# Designing a minibinder for a bacterial HD domain-containing protein

The target is a bacterial HD domain-containing protein.

Target sequence: MSAVVDHIIELFETKGQEPYGEDVTQAEHALQCAALADREGAGEALVIAALLHDIGHLIEEPDDGFGVHRHDVGGAAFLARHFPEAVVAPVRMHVAAKRYRVAIDPGYAARLSAASTHTLAHQGGPMSPEEVRAFEAEPHLQAALRVREWDDCGKVEGLVVAPVEAYRDRMERLLSA

Starting binder sequence: SEEEILELWLKLKELIEEILKYDFEKISEEKLDKFFDQFIKIYEQIYGKLYKEDFKDFTKEEFFKKLKEYKKAINQ

Predicted starting complex, target first:
């Protein structure tokens, strides 16, 4: 058993019980995203990327007085010490994926939650044309877009999903990769 | 400002939600044109506040194609 996987499970069981919006906890949101990935038959790395995409919220203090914290950046930095790029890149990119989708798909605005719409302005708004070109050149583009899709969907009150412990073995296997 | 961009995005979201209530195969061409013009005006305001040039130029056809794709996705 790995100390980092034990730590992640502990974060889900403690900090993960904090609210995510009004209807679910942080852990419930993350677990719903992993469940959606799993039900689609996504590979192990992408299921774990969905599970851990918001880990930055669990490892950082809210508003520490040093400005706006970016959970995607902080979460990706934490994960990069332990997981391969196949897990880390979609996590690092999932806020950028929102900015991308808004720039290229005019219907996407209707799909964003109120919370995601409010944070868009603070996260830089829709991508510029230059940013779109750079994002489309990323080798993990499709993985990031899939994680973003599950992120947008994983907010169902009362949905029963597998507990975080069900993902232990997958996380352990990916650490050796 | 971030507040002005947010207000414009909320107006855009409301407009798209209103458009999605219609059956695109039964709606008049005049109403489709009006909806597209409203979208373009909001979209241009957003990009004018953020950037000086190189707006994504949507045709009416591209706009409604994207909305049909979204409608199909939510009906799955």
């Amino acid at each position: 058993m790995s100390a980092v996987v034990d730590h992640i499970i502990e974060l889900f069981e403690t900090k993960g019980q904090e609210p995510y919006g009004e209807d679910v906890t942080q852990a419930e949101h993350a677990l719903q995203c992993a469940a959606l990935a799993d039900r689609e038959g996504a590979g192990e790395a992408l299921v774990i990327a969905a599970l851990l995409h918001d880990i930055g919220h669990l490892i950082e203090e809210p508003d520490d007085g040093f400005g706006v914290h970016r959970h995607d950046v902080g979460g990706a930095a934490f994960l990069a010490r332990h997981f391969p790029e196949a897990v880390v890149a979609p996590v690092r990119m999932h806020v950028a994926a929102k900015r991308y989708r808004v720039a290229i798909d005019p219907g996407y605005a209707a799909r964003l939650s109120a919370a995601s719409t409010h944070t868009l302005a603070h996260q830089g708004g829709p991508m510029s044309p230059e940013e779109v070109r750079a994002f489309e050149a990323e080798p993990h583009l499709q993985a990031a877009l899939r994680v973003r899709e599950w992120d947008d969907c994983g907010k169902v009150e009362g949905l029963v999903v597998a507990p975080v412990e069900a993902y232990r073995d997958r996380m352990e296997r990916l650490l050796s990769a | 400002s971030e507040e002005e961009i947010l207000e414009l995005w909320l107006k855009l979201k409301e407009l798209i939600e209103e458009i999605l209530k219609y059956d695109f195969e039964k709606i008049s061409e005049e109403k489709l044109d009006k909806f597209f013009d409203q979208f373009i005006k909001i979209y241009e305001q957003i990009y004018g506040k953020l950037y000086k040039e190189d707006f994504k130029d949507f045709t009416k056809e591209e706009f409604f194609k994207k909305l049909k794709e979204y409608k199909k996705a939510i009906n799955q």

Every structure here is predicted, and every binding outcome is inferred from those structures rather than measured.

## 1. What does Y47L + Y70I do to the starting binder?

Y47, in binder helix 2, rests on target P126 and hydrogen-bonds to the M127 backbone. Y70, in helix 3, lies against target A110 and R111.

The design is less likely to bind, by the model, and has no reliable placement on the target. Shorter aliphatic side chains may lack the reach of the rings, and leucine cannot supply the hydrogen bond. The starting binder remains the parent, the best design so far.

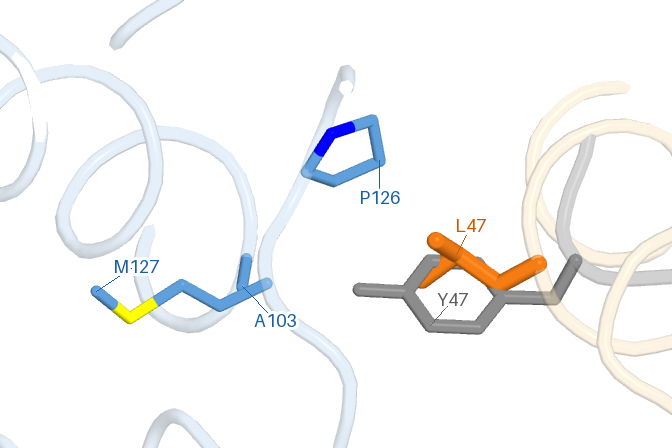
Y47L overlaid on the parent's pose near target A103, P126 and M127, with the old side chain gray, the new one orange and target residues blue. In every panel, a dashed line is a polar contact in that particular model; the discussion ignores those that don't recur across predictions.

## 2. How does A73E fare?

A73, in binder helix 3, has no consistent contact with the target.

Predicted affinity increases. E73 forms a salt bridge with target R111, while binder L10 loses its packing against target T117. The longer, negative side chain probably helps by reaching a positive charge that alanine cannot. This design becomes the parent.

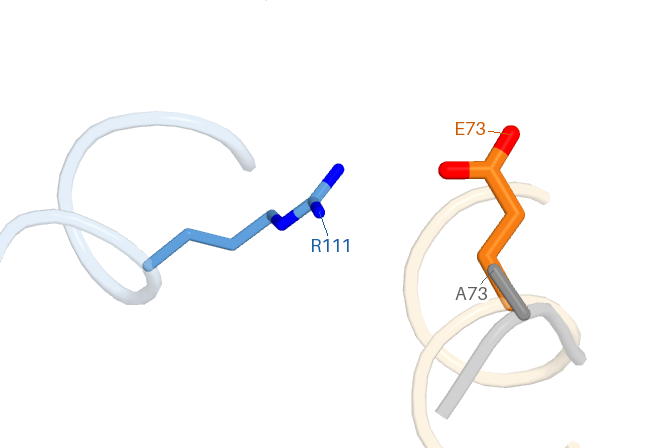
A73E beside target R111.

## 3. What follows from Y51F + K66Q + Y70F?

Y51, in binder helix 2, hydrogen-bonds to the target backbone at P126 and S128 and packs against M127 and S128. In helix 3, K66 meets target P106, and Y70 meets target A110 and R111.

This is a far poorer predicted binder, and it is dropped. The model cannot place it with confidence. Phenylalanine lacks the hydroxyl that Y51 uses for hydrogen bonding, a plausible cause, although the other mutations may contribute.

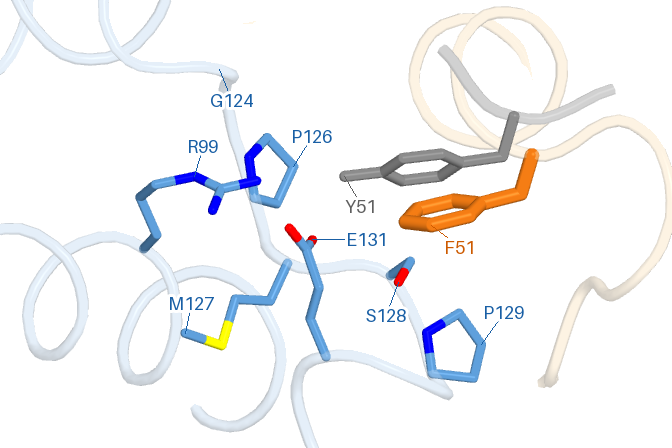
Y51F overlaid on the parent's pose, with target R99, P126, M127, S128 and E131.

## 4. What happens with K13V + Y47L + Y51Q?

K13, in binder helix 1, hydrogen-bonds to the target backbone at A109 and L112 and lies against A109 and T117. Binder Y47 and Y51 pack along target P126 to S128 and bond to its backbone.

Predicted affinity decreases sharply, so the parent stays. No dependable bound arrangement emerges. Changing backbone-binding side chains on two helices at once probably removes too much anchoring, but the individual effects cannot be separated.

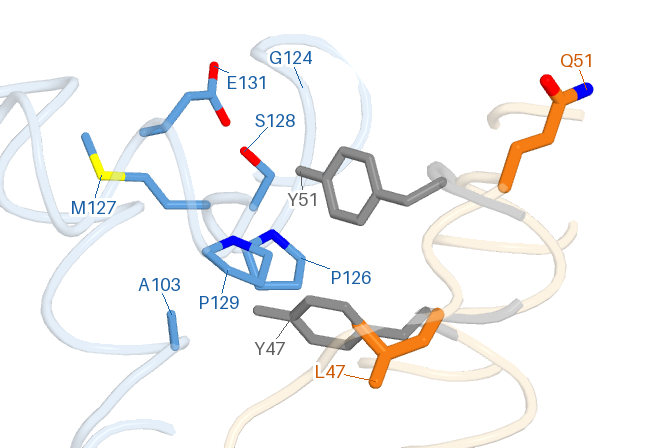
Y51Q and Y47L overlaid on the parent's pose, near target A103, P126, M127 and S128.

## 5. Does E44N + F55Y make a difference?

Neither E44, in binder helix 2, nor F55, in the following loop, keeps a steady hold on the target.

The pair is computed to be favorable and is carried forward. N44 still has no lasting contact, and Y55 only grazes target A103. The added hydroxyl may help there, but so faint a contact does not explain the gain.

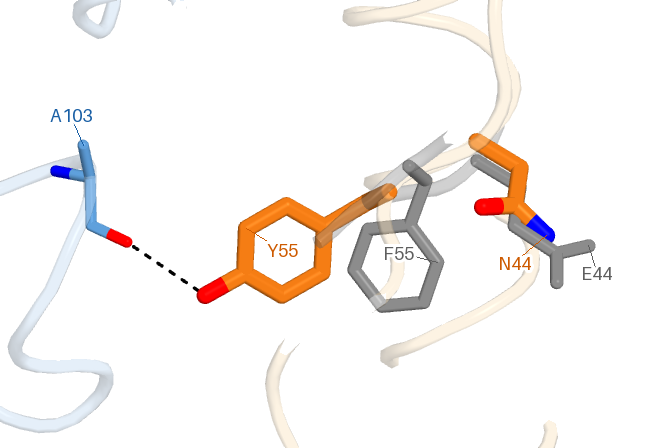
F55Y and E44N, shown with target A103.

## 6. What is the effect of L20N + Y55F?

L20, in binder helix 1, just brushes target A110, as loop residue Y55 does target A103.

The result is a poorer predicted binder, and neither mutation is kept. N20 and F55 make the same light contacts, leaving the cause unclear. Losing the hydroxyl could matter, as could placing asparagine, a weak helix former, in helix 1.

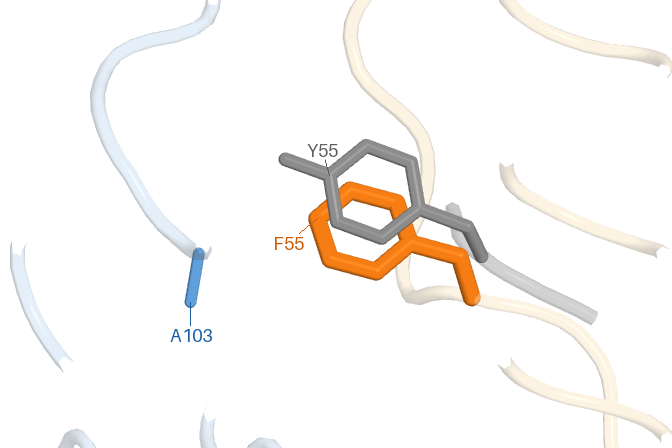
Y55F next to target A103.

## 7. How does E73Q compare with the parent?

In the current parent, E73 of binder helix 3 only skims target R111.

Predicted affinity is essentially unchanged, and E73 stays. Neutral Q73 touches the arginine just as lightly, suggesting that the charge matters little in this parent, despite the earlier salt bridge.

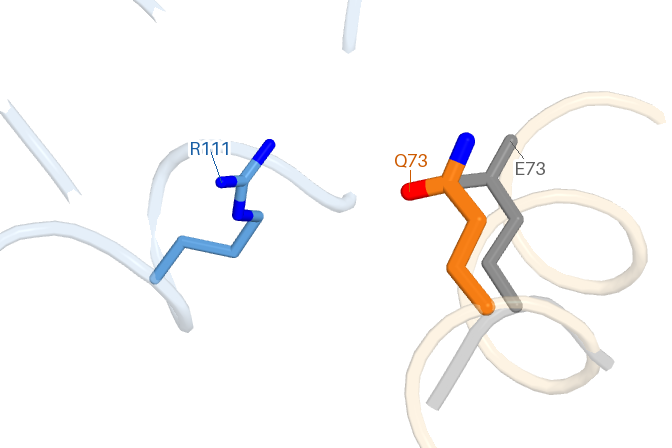
E73Q beside target R111.

## 8. What comes of W9L + F58M?

W9, in binder helix 1, spreads across target V102, A109, T117 and L120. Binder loop residue F58 sits against target I104 and P106.

By the model, this design is far more likely to bind, and it becomes the parent. L9 contacts target L120 and A121, while M58 keeps target P106. Binder L6 gains packing against target T117 and A121, and binder L12 against target A109, though K13 loses its hydrogen bond to that alanine. A smaller side chain at position 9 may let helix 1 settle more snugly, but F58M could share the credit.

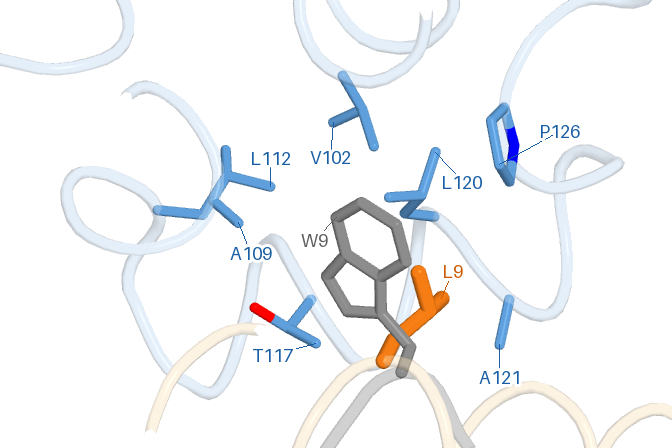
W9L among target V102, A109, T117, L120 and A121.

## 9. Does the charge reversal E17K matter?

E17, in binder helix 1, leans on target A110.

The mutation is computed to be about neutral and is not adopted. K17 makes the same contact, probably because either side chain can offer its aliphatic stem to an uncharged alanine.

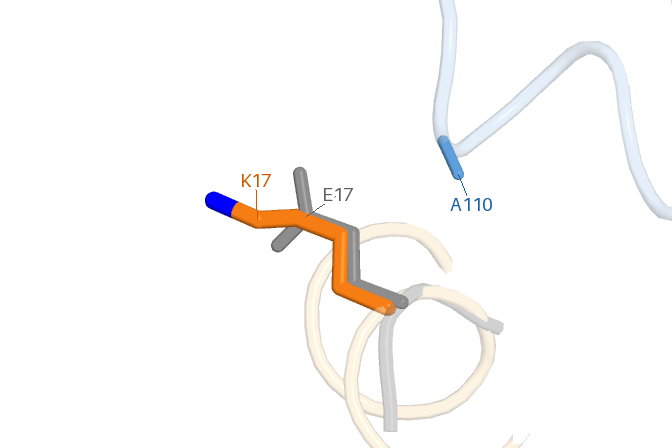
E17K next to target A110.

## 10. How does the model respond to E2K + L9A + D57E?

In binder helix 1, E2 packs against and hydrogen-bonds to target H122, and L9 covers target L120 and A121. Loop residue D57 lightly touches target P129.

The combination is computed to be strongly unfavorable and is discarded. Its position on the target is uncertain. Alanine may be too small for the hydrophobic patch, and lysine may pair poorly with the histidine, but neither effect is isolated.

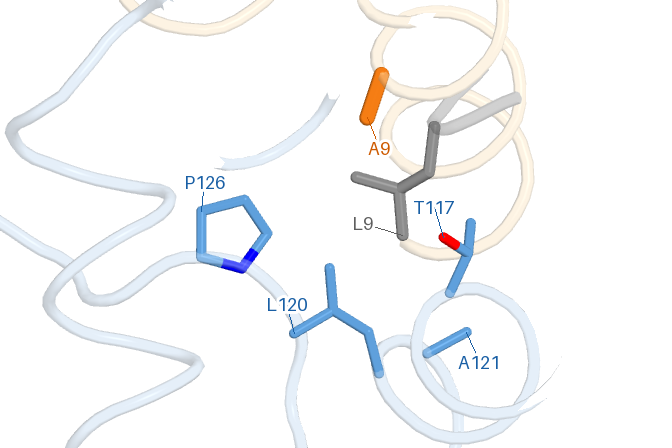
L9A with target T117, L120, A121 and P126.

## 11. Where does L9W + L10E + Y43Q lead?

In binder helix 1, L9 meets target L120 and A121, and L10 meets target T117. Y43, in helix 2, hydrogen-bonds to the backbone of target V102.

Predicted affinity decreases, leaving the parent in place. W9 recovers its earlier contacts, but E10 barely reaches target T117 and Q43 loses the hydrogen bond. Binder L6 slips off target A121, and binder L12 and K13 stop packing against target A109. K13 does regain its bond to that alanine, and Y70 picks up target A110. Tryptophan may again hold helix 1 away, though the losses at positions 10 and 43 could also account for the result.

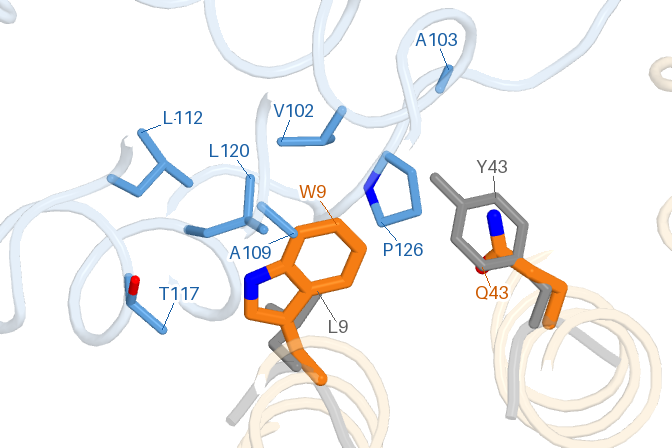
L9W and Y43Q near target V102, A109, T117 and L120.

## 12. What does K52G + D57I + E62L change?

Binder K52, in the loop, and E62, in helix 3, have no regular target partner. D57, also in the loop, grazes target P129.

This is a better predicted binder and the new parent. I57 packs against target P129, while G52 and L62 remain off the interface. Binder L9 gains target T117 and M58 gains target I104, as binder L10, L12 and K13 give up some packing. Isoleucine plausibly suits the nonpolar proline ring better than aspartate does, although the gain belongs to the three mutations together.

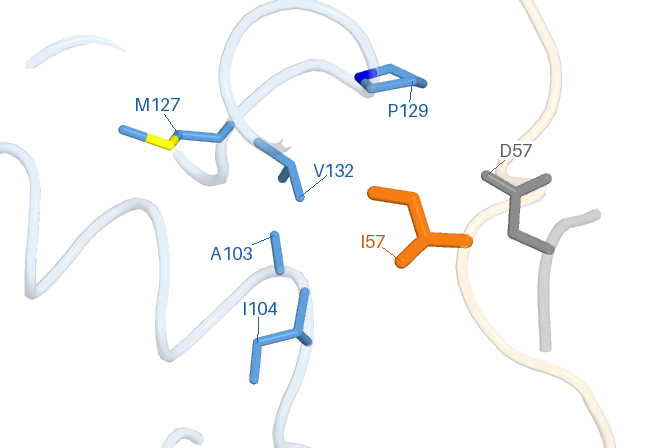
D57I with target A103, I104, M127, P129 and V132.

## 13. What about K66G + Y70F?

In binder helix 3, K66 lies along target P106, and Y70 against target G107 and R111.

The model finds this design less likely to bind, so it is set aside. F70 keeps the tyrosine's contacts, but G66 hardly touches the proline. Binder L10, L12 and K13 regain their packing, while L9 loses target T117. Glycine is the likelier cause, since it removes packing and tends to loosen helices, but Y70F is never tested alone.

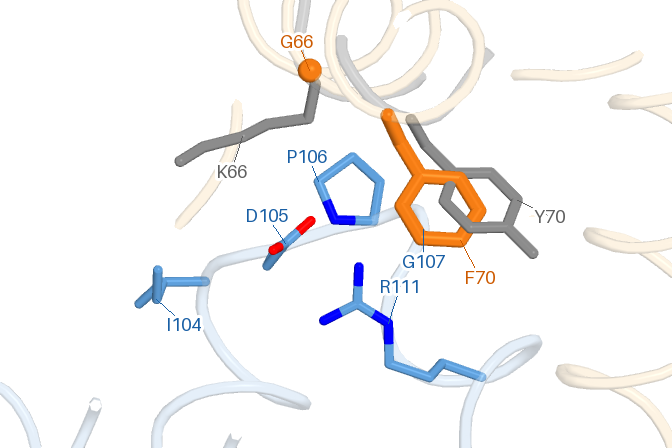
Y70F and K66G near target P106, G107 and R111.

## 14. How does E17K behave in this parent?

E17, in binder helix 1, now makes only glancing contact with target A110.

The design is about as likely to bind as the parent, by the model, and E17 is retained. K17 is equally peripheral, which again suggests that either charge is tolerated here.

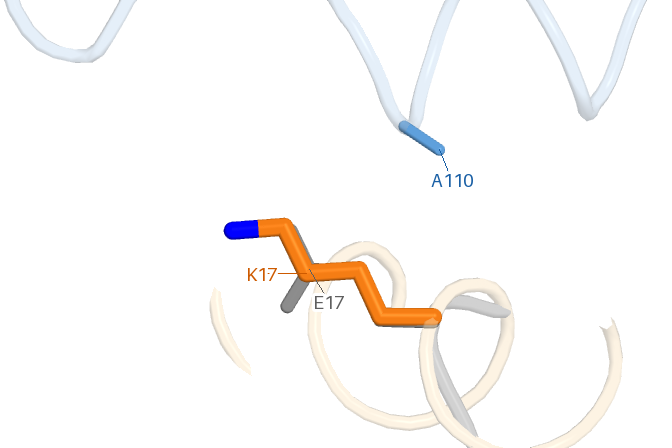
E17K alongside target A110.

## 15. What results from E2G + L50G?

E2, in binder helix 1, rests against target A121 and H122 and hydrogen-bonds to the histidine. L50, in helix 2, covers target G125 and P126.

Predicted affinity decreases greatly, and the parent stands. G2 scarcely touches the former partners, and G50 holds no contact. Binder Y51 also loses its hydrogen bonds to target R99 and the P126 backbone, along with its packing against M127. Binder L9 and Y43 gain target P126, and K13 bonds to the target A109 backbone, apparently without compensating. Removing both side chains probably shifts the binder and unseats Y51.

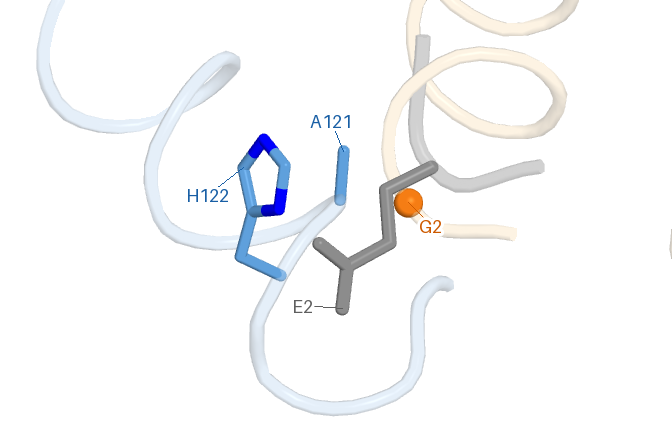
E2G beside target A121 and H122.

## Which design comes out best?

Design 12 is the best overall and a far better predicted binder than the start. It carries W9L + E44N + K52G + F55Y + D57I + F58M + E62L + A73E, and its interface is modelled with confidence.

Final binder sequence: SEEEILELLLKLKELIEEILKYDFEKISEEKLDKFFDQFIKIYNQIYGKLYGEDYKIMTKELFFKKLKEYKKEINQ

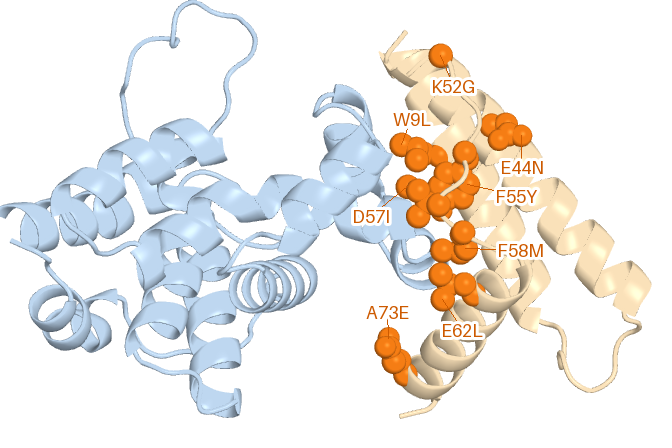
The final complex, with the target pale blue, the binder pale orange and side chains that differ from the start as orange spheres.

## What does this target want from a binder?

The predictions favor tyrosines that hydrogen-bond to the target backbone: binder Y43 to V102, Y55 to A103, Y47 to M127, and Y51 to P126 and S128. Y51 also bonds to target R99 and E131. Every design replacing one of these tyrosines fares worse, though always alongside other mutations.

On binder helix 1, they favor a medium-sized hydrophobic residue at position 9, facing target T117, L120 and A121. Polar anchors flank it, with E2 bonding to target H122 and K13 to the target backbone at A110 and L112.

The modelled interface also covers the target's prolines with nonpolar surface. Binder I46, Y47 and L50 meet target P126, binder I57 meets target P129, and binder M58, F63, K66 and L67 surround target P106. Near target R111, binder Y70 supplies an aromatic ring, and position 73 accepts glutamate or glutamine. Position 17 takes either charge.

The changes to avoid, judging from designs with several mutations, are glycine at binder positions 2, 50 or 66, alanine or tryptophan in place of L9, and loss of the side chains that bond to the target backbone.